The target is the heme response regulator HssR from Alicyclobacillaceae, and the sequence used here may cover just one domain of the protein.

Target sequence: MTIKALLVEDEENFRQMLQVYLQANGISVIEAENGSQAKEILAQGNFDVIILDIMMPVMDGFAFLEQYTGTIPILVISAKSQTEDKLRGFQFGIDDYLTKPFDLRELVARIQVLVRRSNGNMEMERPMGTFLLDRDTWKLIVQGKEMILTPKEFEILDILFHRPERVFTRDELLIQVWGNEHDGDERVVDTHVKNIREKFRKAHITFSPIETVWGVGYRFGGSEK

Starting binder, a 63-residue minibinder: MDEIDREARELFMKYFAKWLKAYLEVRKEADPDERRELDRRFRETTEDAFRIFKERYREERRR

Predicted structure:
């Protein structure tokens, strides 16, 4: 019932605010002031999620990520979205990324999604750490298998993966992926989703990467086919 | 406003200060549409956070 989180944040006031809010929303929090303390705590206990502020003054957050070899999903908090920092985080296998200021309700929702996907309750909800999406190399590795995607297929998955609870309309995906190349046919999105699903099926991956939300659009994840 | 509620607000504002600073920095560089949405989300989450914080603070003071 209660989600257990390790919160790594060096600023006491911000850490206390998050702890109070998270506890009120059914998330039990153990606090760490830095990456070294977080490592000690992880050696002594189990957690459902790690919440990591990488903007800690001593750059301790990236050092922690570089050395982290566990399977607990990591949600990174950052002060400002920077493409380079975001890509670095994902290359270290983080599962989600939030920039300050964020909606605290969004923080709770993202934690719940990460925990649900990393548990073993549904066979297709694998830990996000085994789904590696790398924009620099255009590579997707799922369950140890490298997936070959077209650029548009990759971009669709990239958008959905980084907002896994959000349902994107076909028009939103069309605009974000095709932009100025857009010729107005939303059905091209359906075609690419179909091709992505087929590639996962042919690779014998038990996880379905894209859920259709009838009447609305598409979301990351879904039932096994 | 009673004394416990005043104490809770003062402490919340202390905890909230860094959150507010981050909001203002992002807001300063946002265009009008982004600013409108940012302001809405900030207001809603702040009100929710303060409500939760005040309730917890009052419970701890009642012992």
């Amino acid at each position: 019932m209660t989600i257990k989180a390790l919160l790594v944040e060096d600023e006491e006031n911000f850490r206390q605010m998050l702890q109070v809010y998270l506890q009120a929303n059914g998330i039990s929090v153990i606090e760490a002031e830095n990456g070294s303390q977080a490592k000690e705590i992880l050696a002594q206990g189990n957690f459902d999620v790690i919440i990591l502020d990488i903007m800690m003054p001593v750059m301790d957050g990236f050092a922690f990520l570089e050395q982290y070899t566990g399977t607990i999903p990591i949600l990174v908090i950052s002060a400002k979205s920077q493409t380079e920092d975001k890509l670095r985080g994902f290359q270290f296998g983080i599962d989600d990324y939030l920039t300050k200021p964020f909606d605290l309700r969004e923080l709770v929702a993202r934690i719940q999604v990460l925990v649900r996907r990393s548990n073993g309750n549904m066979e297709m909800e694998r830990p996000m750490g085994t789904f590696l999406l790398d924009r620099d190399t255009w590579k997707l590795i799922v369950q140890g298998k490298e997936m070959i995607l077209t650029p548009k297929e990759f971009e669709i998955l990239d958008i959905l993966f980084h907002r896994p609870e959000r349902v994107f309309t076909r028009d939103e995906l069309l605009i974000q992926v095709w932009g100025n190349e857009h010729d107005g046919d939303e059905r091209v999105v359906d075609t690419h989703v179909k091709n992505i699903r087929e590639k996962f099926r042919k690779a014998h991956i038990t996880f379905s990467p894209i859920e259709t939300v009838w009447g609305v659009g598409y979301r990351f994840g879904g039932s096994e086919k | 406003m009673d004394e416990i509620d005043r104490e809770a607000r003062e402490l919340f504002m202390k905890y909230f200060a860094k959150w507010l600073k981050a909001y203002l920095e992002v807001r300063k560089e946002a265009d009008p549409d982004e600013r409108r949405e940012l302001d809405r989300r900030f207001r809603e989450t702040t009100e929710d956070a303060f409500r939760i914080f005040k309730e917890r603070y009052r419970e701890e003071r009642r012992r």

The site on the target includes a helical face made of N13, F14, Q16, M17, V20, Y21, Q23 and A24. Alongside it, a loop runs from K100 through P101, F102 and D103 into a helix at L104 and R105. Strand residues E9 and D53 and loop residues D10, E11 and M55 complete the surface.

Every structure and every change in binding described here is computed, and none was measured in the lab. Each trial makes one or two swaps in the parent, meaning the best design so far, and is judged against it.

## Trial 1: W19->Q

The first swap replaces W19, a bulky aromatic in the binder's first helix, with glutamine. The starting design cannot be placed reliably on the target, so the tryptophan has no contacts we can assign. For W19->Q versus the start, predicted binding favors the variant by a wide margin, and it becomes the parent.

Q19 rests against the target's F14, P101 and F102 and hydrogen-bonds to the F102 backbone. Glutamine probably suits this spot because it is slim enough to fit beside the rings and ends in an amide that can pair with the exposed main chain.

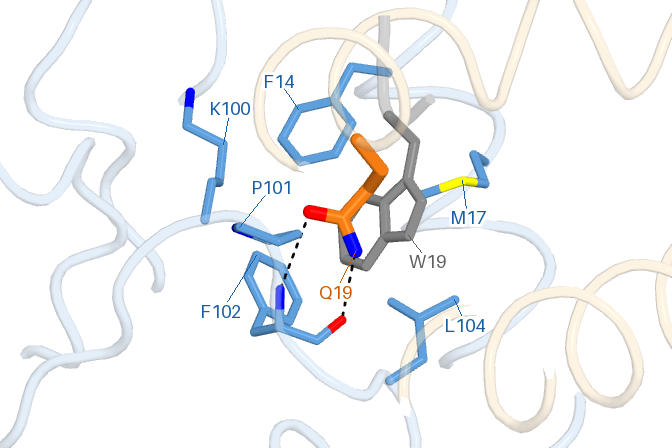
The W19->Q swap near target F14, P101 and F102, with the old side chain in gray, the new one in orange and target residues in blue. Each close-up shows one of several predicted models, with close polar atoms joined by dashes; some don't hold up in repeat predictions, and the text doesn't count them.

## Trial 2: F16->I and D48->Y

Binder F16, in the first helix, leans on the target's M17. D48, in the second helix, hydrogen-bonds to target Y21 and lies against both Y21 and R105. According to the prediction, F16->I with D48->Y makes the binder much worse at holding the target, and both swaps are dropped.

The variant has no dependable placement. Isoleucine may not reach M17 as phenylalanine does, and tyrosine may crowd a spot suited to a short carboxylate, but this trial cannot separate the two effects.

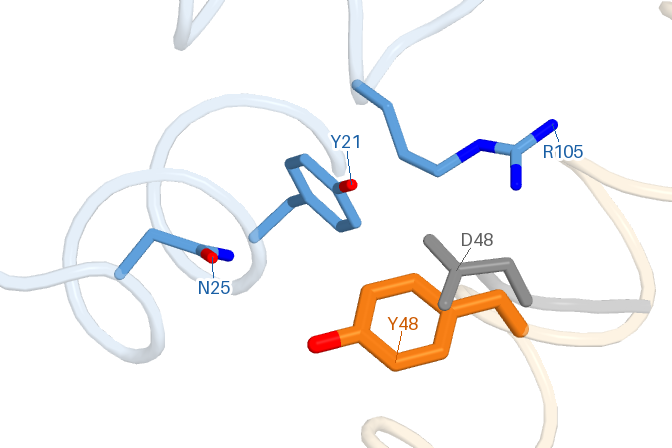
The D48->Y swap beside target Y21, N25 and R105.

## Trial 3: E44->Y

E44, on the binder's second helix, forms a salt bridge with the target's R105. The E44->Y form of the binder is predicted to grip the target far less tightly, so the parent stands.

Again the model cannot settle on a binding mode. A tyrosine ring can stack against arginine, but it offers no negative charge, and the missing ion pair is the likely cost.

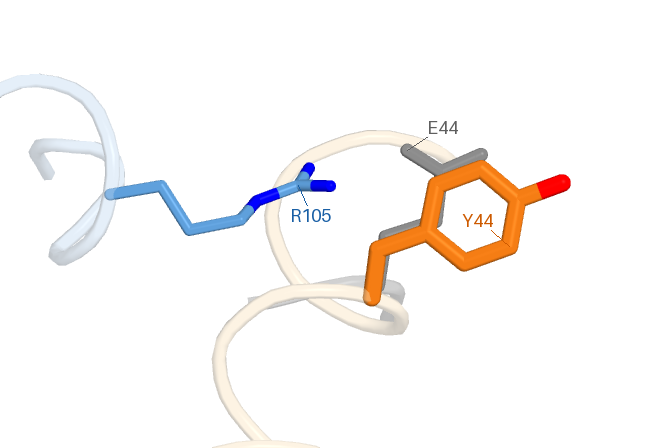
The E44->Y swap next to target R105.

## Trial 4: Y15->L and I52->V

Binder Y15 sits against N13, Q16 and M17 on the target helix, while I52, on the binder's second helix, touches target Y21 and A24. Set against the parent, Y15->L with I52->V has the advantage in predicted binding, and both swaps carry forward.

L15 keeps the tyrosine's partners, and V52 keeps Y21 but no longer reaches A24. Both side chains are smaller and nonpolar, which may let the helices seat more comfortably. The contacts show no obvious gain, though, and the credit belongs to the pair.

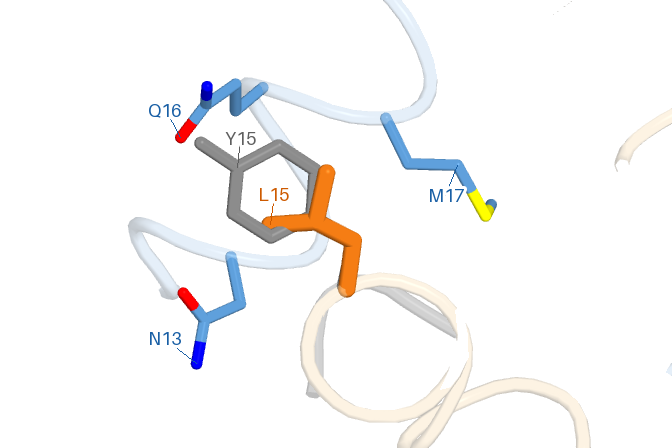
The Y15->L swap against target N13, Q16 and M17.

## Trial 5: E10->A

E10 lies early in the binder's first helix and makes no lasting contact with the target. By the prediction, E10->A leaves the binder essentially no better or worse at holding the target, and the parent keeps its glutamate.

A10 is equally out of touch with the target. The position appears to lie outside the interface, where losing a charge matters little.

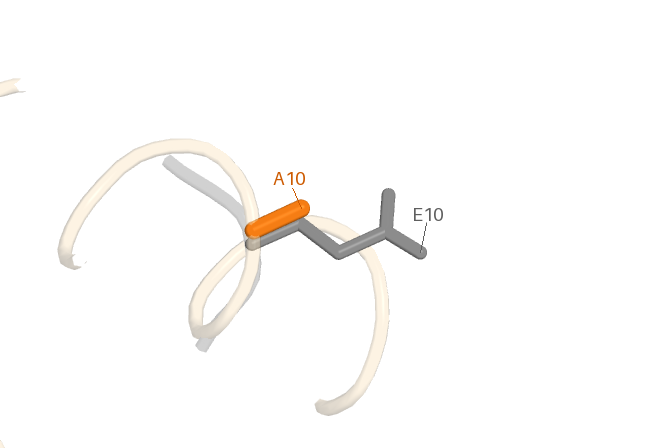
The E10->A swap, with no target residue close enough to be drawn.

## Trial 6: E44->Y

The tyrosine swap at binder position 44 returns, now in the parent carrying L15 and V52, where E44 still pairs with target R105. This E44->Y form is expected to grip the target less tightly, and it is set aside.

This time there is a complex to inspect, and Y44 only grazes R105. That supports the earlier reading that the ring is a poor substitute for the salt bridge.

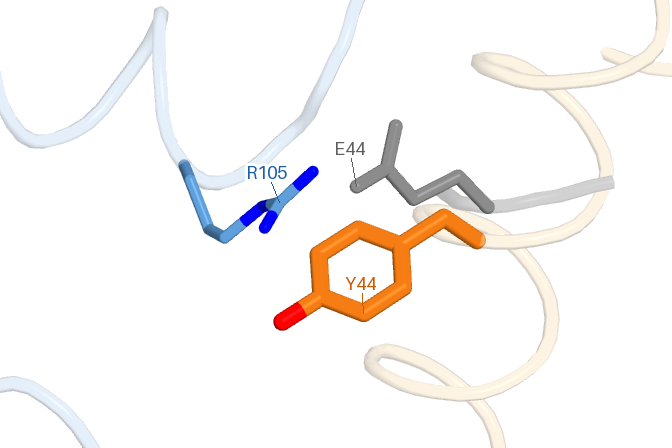
The E44->Y swap and target R105.

## Trial 7: L15->F

Binder L15 nestles against the target's N13, Q16 and M17, and this swap puts a ring back at that position. Between L15->F and the parent, the computed advantage in binding goes to the parent, so leucine stays.

F15 meets the same target residues, which leaves shape as the likely explanation. A branched aliphatic side chain may fit this patch better than a flat ring. That would also agree with trial 4, where leucine replaced tyrosine.

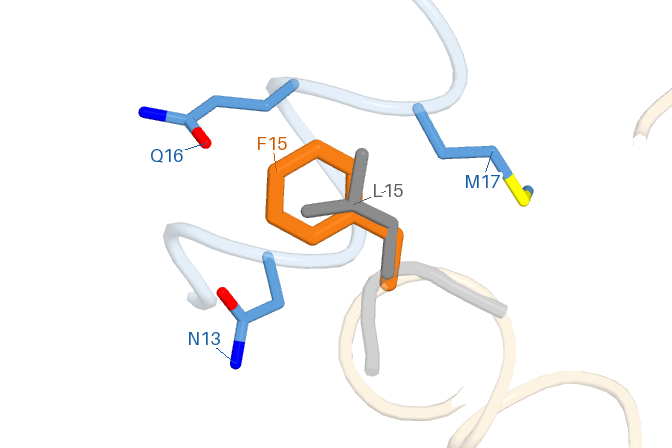
The L15->F swap beside target N13, Q16 and M17.

## Trial 8: R41->A

R41, in the binder's second helix, has no persistent contact with the target. The model predicts that R41->A makes the binder worse at holding the target, and the arginine is retained.

A41 makes no steady contact either, but a helical turn away, binder T45 loses its hydrogen bond to the backbone of target L104. The effect seems indirect, perhaps a shift in how the helix sits, and the contacts do not really explain it.

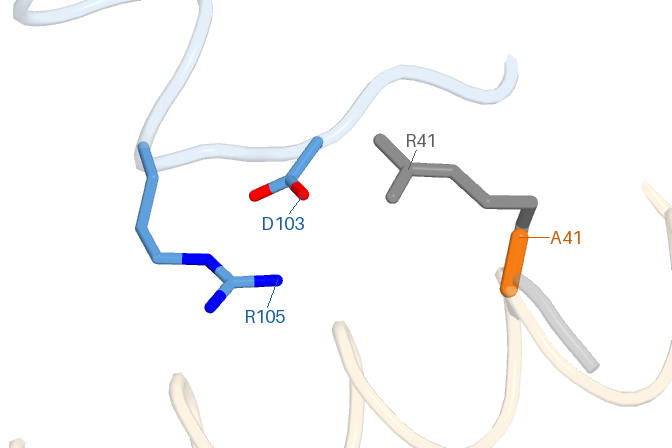
The R41->A swap, with target D103 and R105 nearby.

## Trial 9: A22->L

A22, on the binder's first helix, tucks against K100 and P101 of the target loop. The A22->L binder is predicted to grip the target much less tightly, and the swap is discarded.

L22 touches K100 but not P101. Binder Q19 also loses both its packing and its backbone hydrogen bond with target F102, while binder K18 picks up a contact with target E11. Leucine probably acts as a wedge, pushing the helix off the loop and undoing the interaction seen in trial 1.

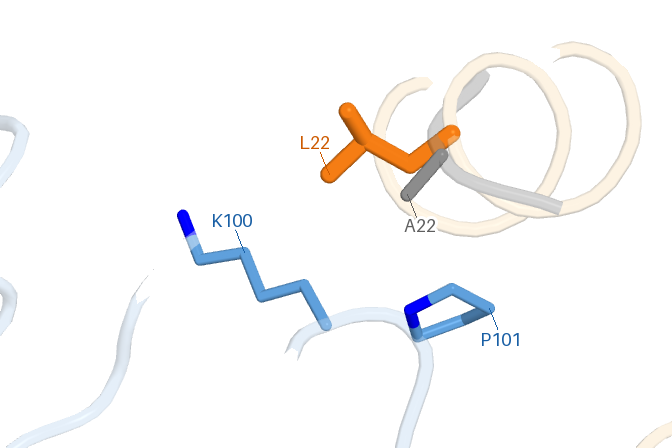
The A22->L swap against target K100 and P101.

## Trial 10: L38->F and E44->Y

Both swaps fall in the binder's second helix, where L38 just brushes target P101 and E44 makes its salt bridge with R105. Comparing L38->F plus E44->Y with the parent, predicted binding strongly favors the parent, and neither is kept.

No convincing complex emerges. E44->Y alone was already unfavorable in this parent, so the lost charge probably contributes. Phenylalanine may add to the damage, but it is never tested by itself.

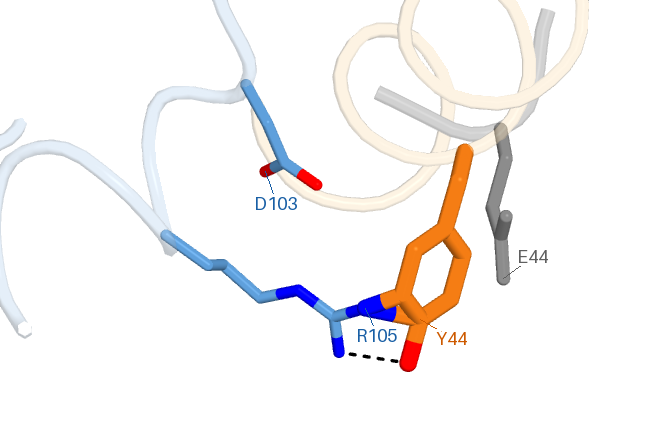
The E44->Y swap near target D103 and R105.

## Trial 11: T45->A

Binder T45 lies against target D103 and hydrogen-bonds both to that residue and to the L104 backbone. According to the prediction, T45->A makes the binder better at holding the target, and this variant is the new parent.

A45 still touches D103, although it cannot make the threonine's hydrogen bonds, and binder D48 gains a salt bridge with target R105. The smaller side chain may let the second helix settle so that this pair can form, and alanine also favors helical structure. The threonine's hydrogen bonds appear dispensable, which makes them a doubtful explanation for trial 8.

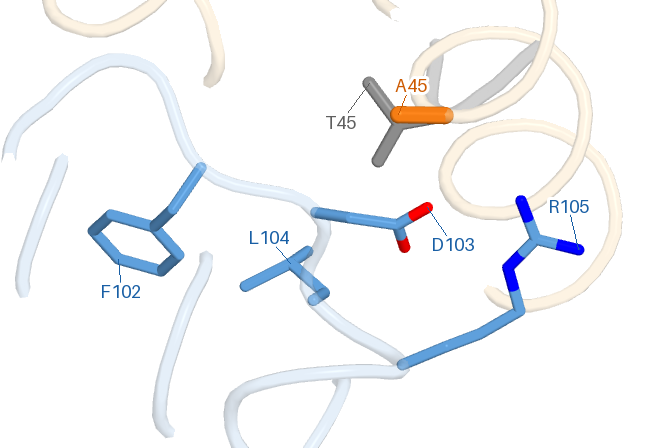
The T45->A swap beside target F102, D103, L104 and R105.

## Trial 12: F42->I

F42, in the binder's second helix, rests on the target's P101. The F42->I form is modelled as gripping the target less tightly, so phenylalanine remains.

I42 still reaches P101, which suggests that the quality of the contact matters. Aromatic faces pack well against proline rings, and a beta-branched side chain probably covers this one less effectively.

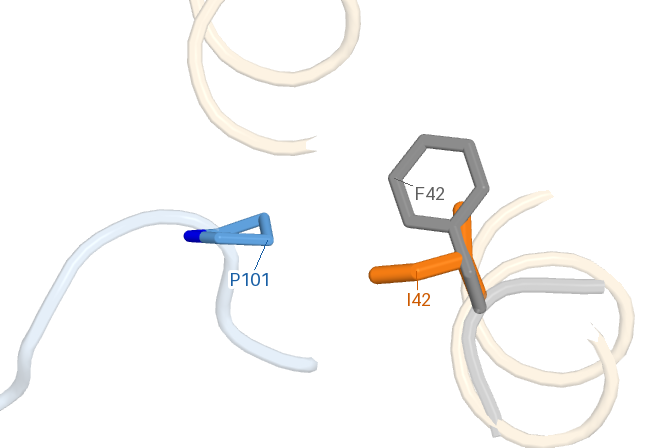
The F42->I swap against target P101.

## Trial 13: D48->Q

Binder D48 now hydrogen-bonds to target Y21 and lies against R105 in a salt bridge, though it also sits near the like charge of target D103. For D48->Q versus the parent, the predicted advantage in binding lies heavily with the parent, which is kept.

The variant cannot be docked with any certainty. Glutamine would relieve the repulsion from D103, but it is longer and gives up the ion pair. A short acid bridging Y21 and R105 seems worth the awkward neighbor, consistent with trial 2, where the aspartate was also replaced.

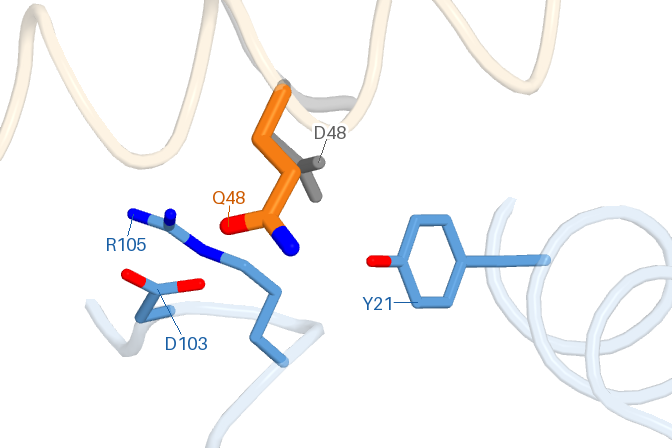
The D48->Q variant laid onto the earlier design's pose, with target Y21, D103 and R105.

## Trial 14: L15->F and D48->Q

This trial combines swaps at binder L15, which contacts target N13, Q16 and M17, and binder D48, which engages Y21 and R105. The prediction is that L15->F with D48->Q makes the binder far worse at holding the target, and the parent is unchanged.

The placement is again unreliable. Each swap was unfavorable alone, and D48->Q was enough to unsettle this same parent, so the result says little more about phenylalanine.

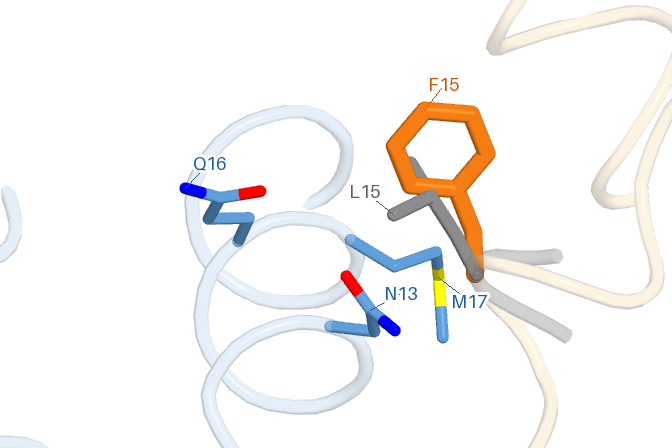
The L15->F swap near target N13, Q16 and M17.

## Trial 15: V52->A

V52, toward the end of the binder's second helix, sits against the ring of target Y21. The V52->A form is expected to grip the target far less tightly, and valine is retained.

The model no longer finds a well-defined complex. Isoleucine and valine both reach Y21, whereas alanine is probably too short and leaves a gap beside the ring. Trimming this position appears to have a limit.

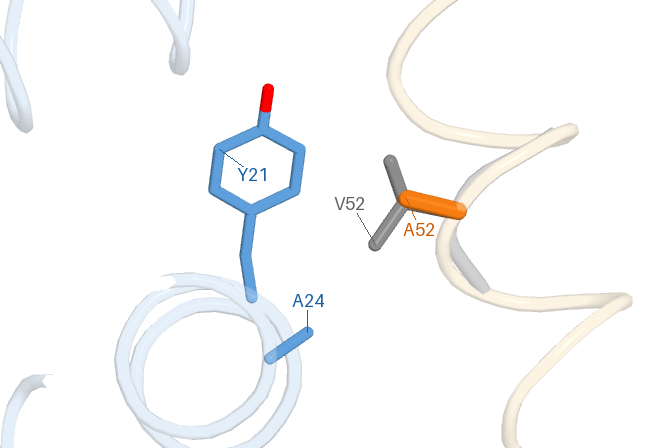
The V52->A variant laid onto the earlier design's pose, beside target Y21 and A24.

## Trial 16: F16->W and F53->V

Binder F16 contacts target M17 from the first helix, and F53 contacts target V20 from the second. With F16->W and F53->V set against the parent, computed binding favors the variant, and both swaps carry forward.

W16 keeps M17 and extends to target L104, while V53 now touches M17 in place of V20. Elsewhere, binder K18 gains a contact with target K100, and binder K14 loses one with target N13. One side chain grows as the other shrinks, so they may repack around M17 together, and neither can be credited alone.

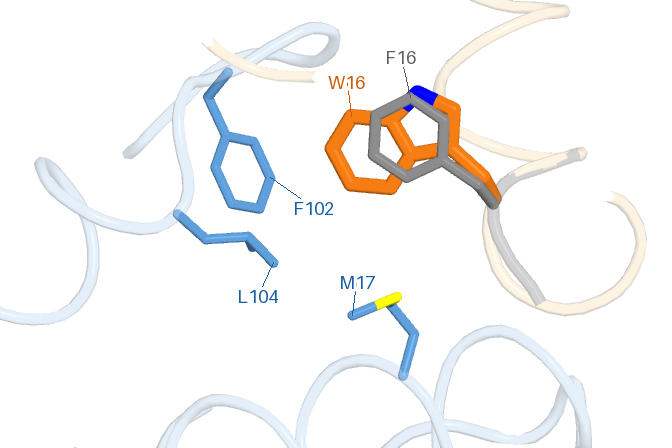
The F16->W swap among target M17, F102 and L104.

## Trial 17: L15->K

Binder L15, still against target N13, Q16 and M17, is exchanged for a long, positively charged side chain. According to the prediction, L15->K makes the binder much worse at holding the target, and the swap is not kept.

No trustworthy complex is found. Although N13 and Q16 are polar, lysine would probably have to bury part of its charge near M17 without an acidic partner. Of the residues tried here, compact, nonpolar leucine seems to fit best.

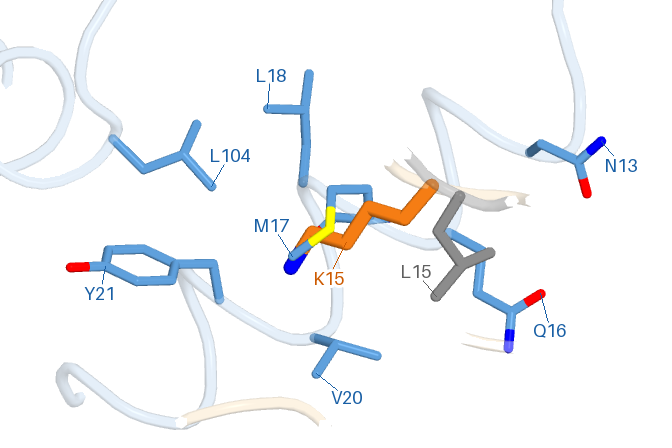
The L15->K variant laid onto the earlier design's pose, with target residues including N13, Q16 and M17.

## What the target wants

The best design is the one from trial 16, carrying Y15->L, F16->W, W19->Q, T45->A, I52->V and F53->V. It has a confidently modelled interface and is predicted to bind far better than the start.

Final binder: MDEIDREARELFMKLWAKQLKAYLEVRKEADPDERRELDRRFREATEDAFRVVKERYREERRR

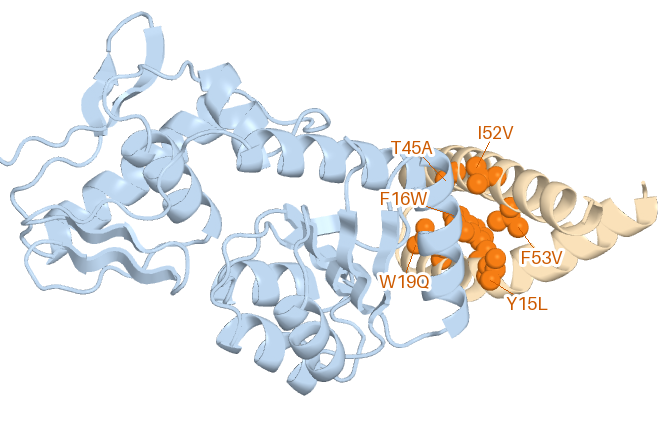
The whole final complex, with the target in pale blue, the binder in pale orange and the side chains that differ from the start as orange spheres.

On the target helix, the predictions favor nonpolar cover. Binder F12, L15, W16 and V53 surround M17, with leucine preferred at 15 over phenylalanine or lysine. The large ring at 16 and the small side chain at 53 are supported only as a pair. Position 52 needs enough bulk to reach target Y21, and binder R56 lies against V20.

Along the target loop, the predictions favor a close fit: glutamine at 19 to bond with the F102 backbone, alanine at 22 and 45, and an aromatic at 42, which joins binder Y23 on P101. Binder K18 forms salt bridges with target E9 and D53, though no swap tests it.

Near target R105, they favor acidic side chains, especially aspartate at 48, which also bonds to Y21. Glutamate at 44 beats tyrosine in earlier parents, although its salt bridge is not among the final contacts. The changes to avoid are removing those acids, adding bulk at 22, putting lysine at 15 and cutting 52 down to alanine. Binder R41 is also worth keeping, even without a steady contact of its own.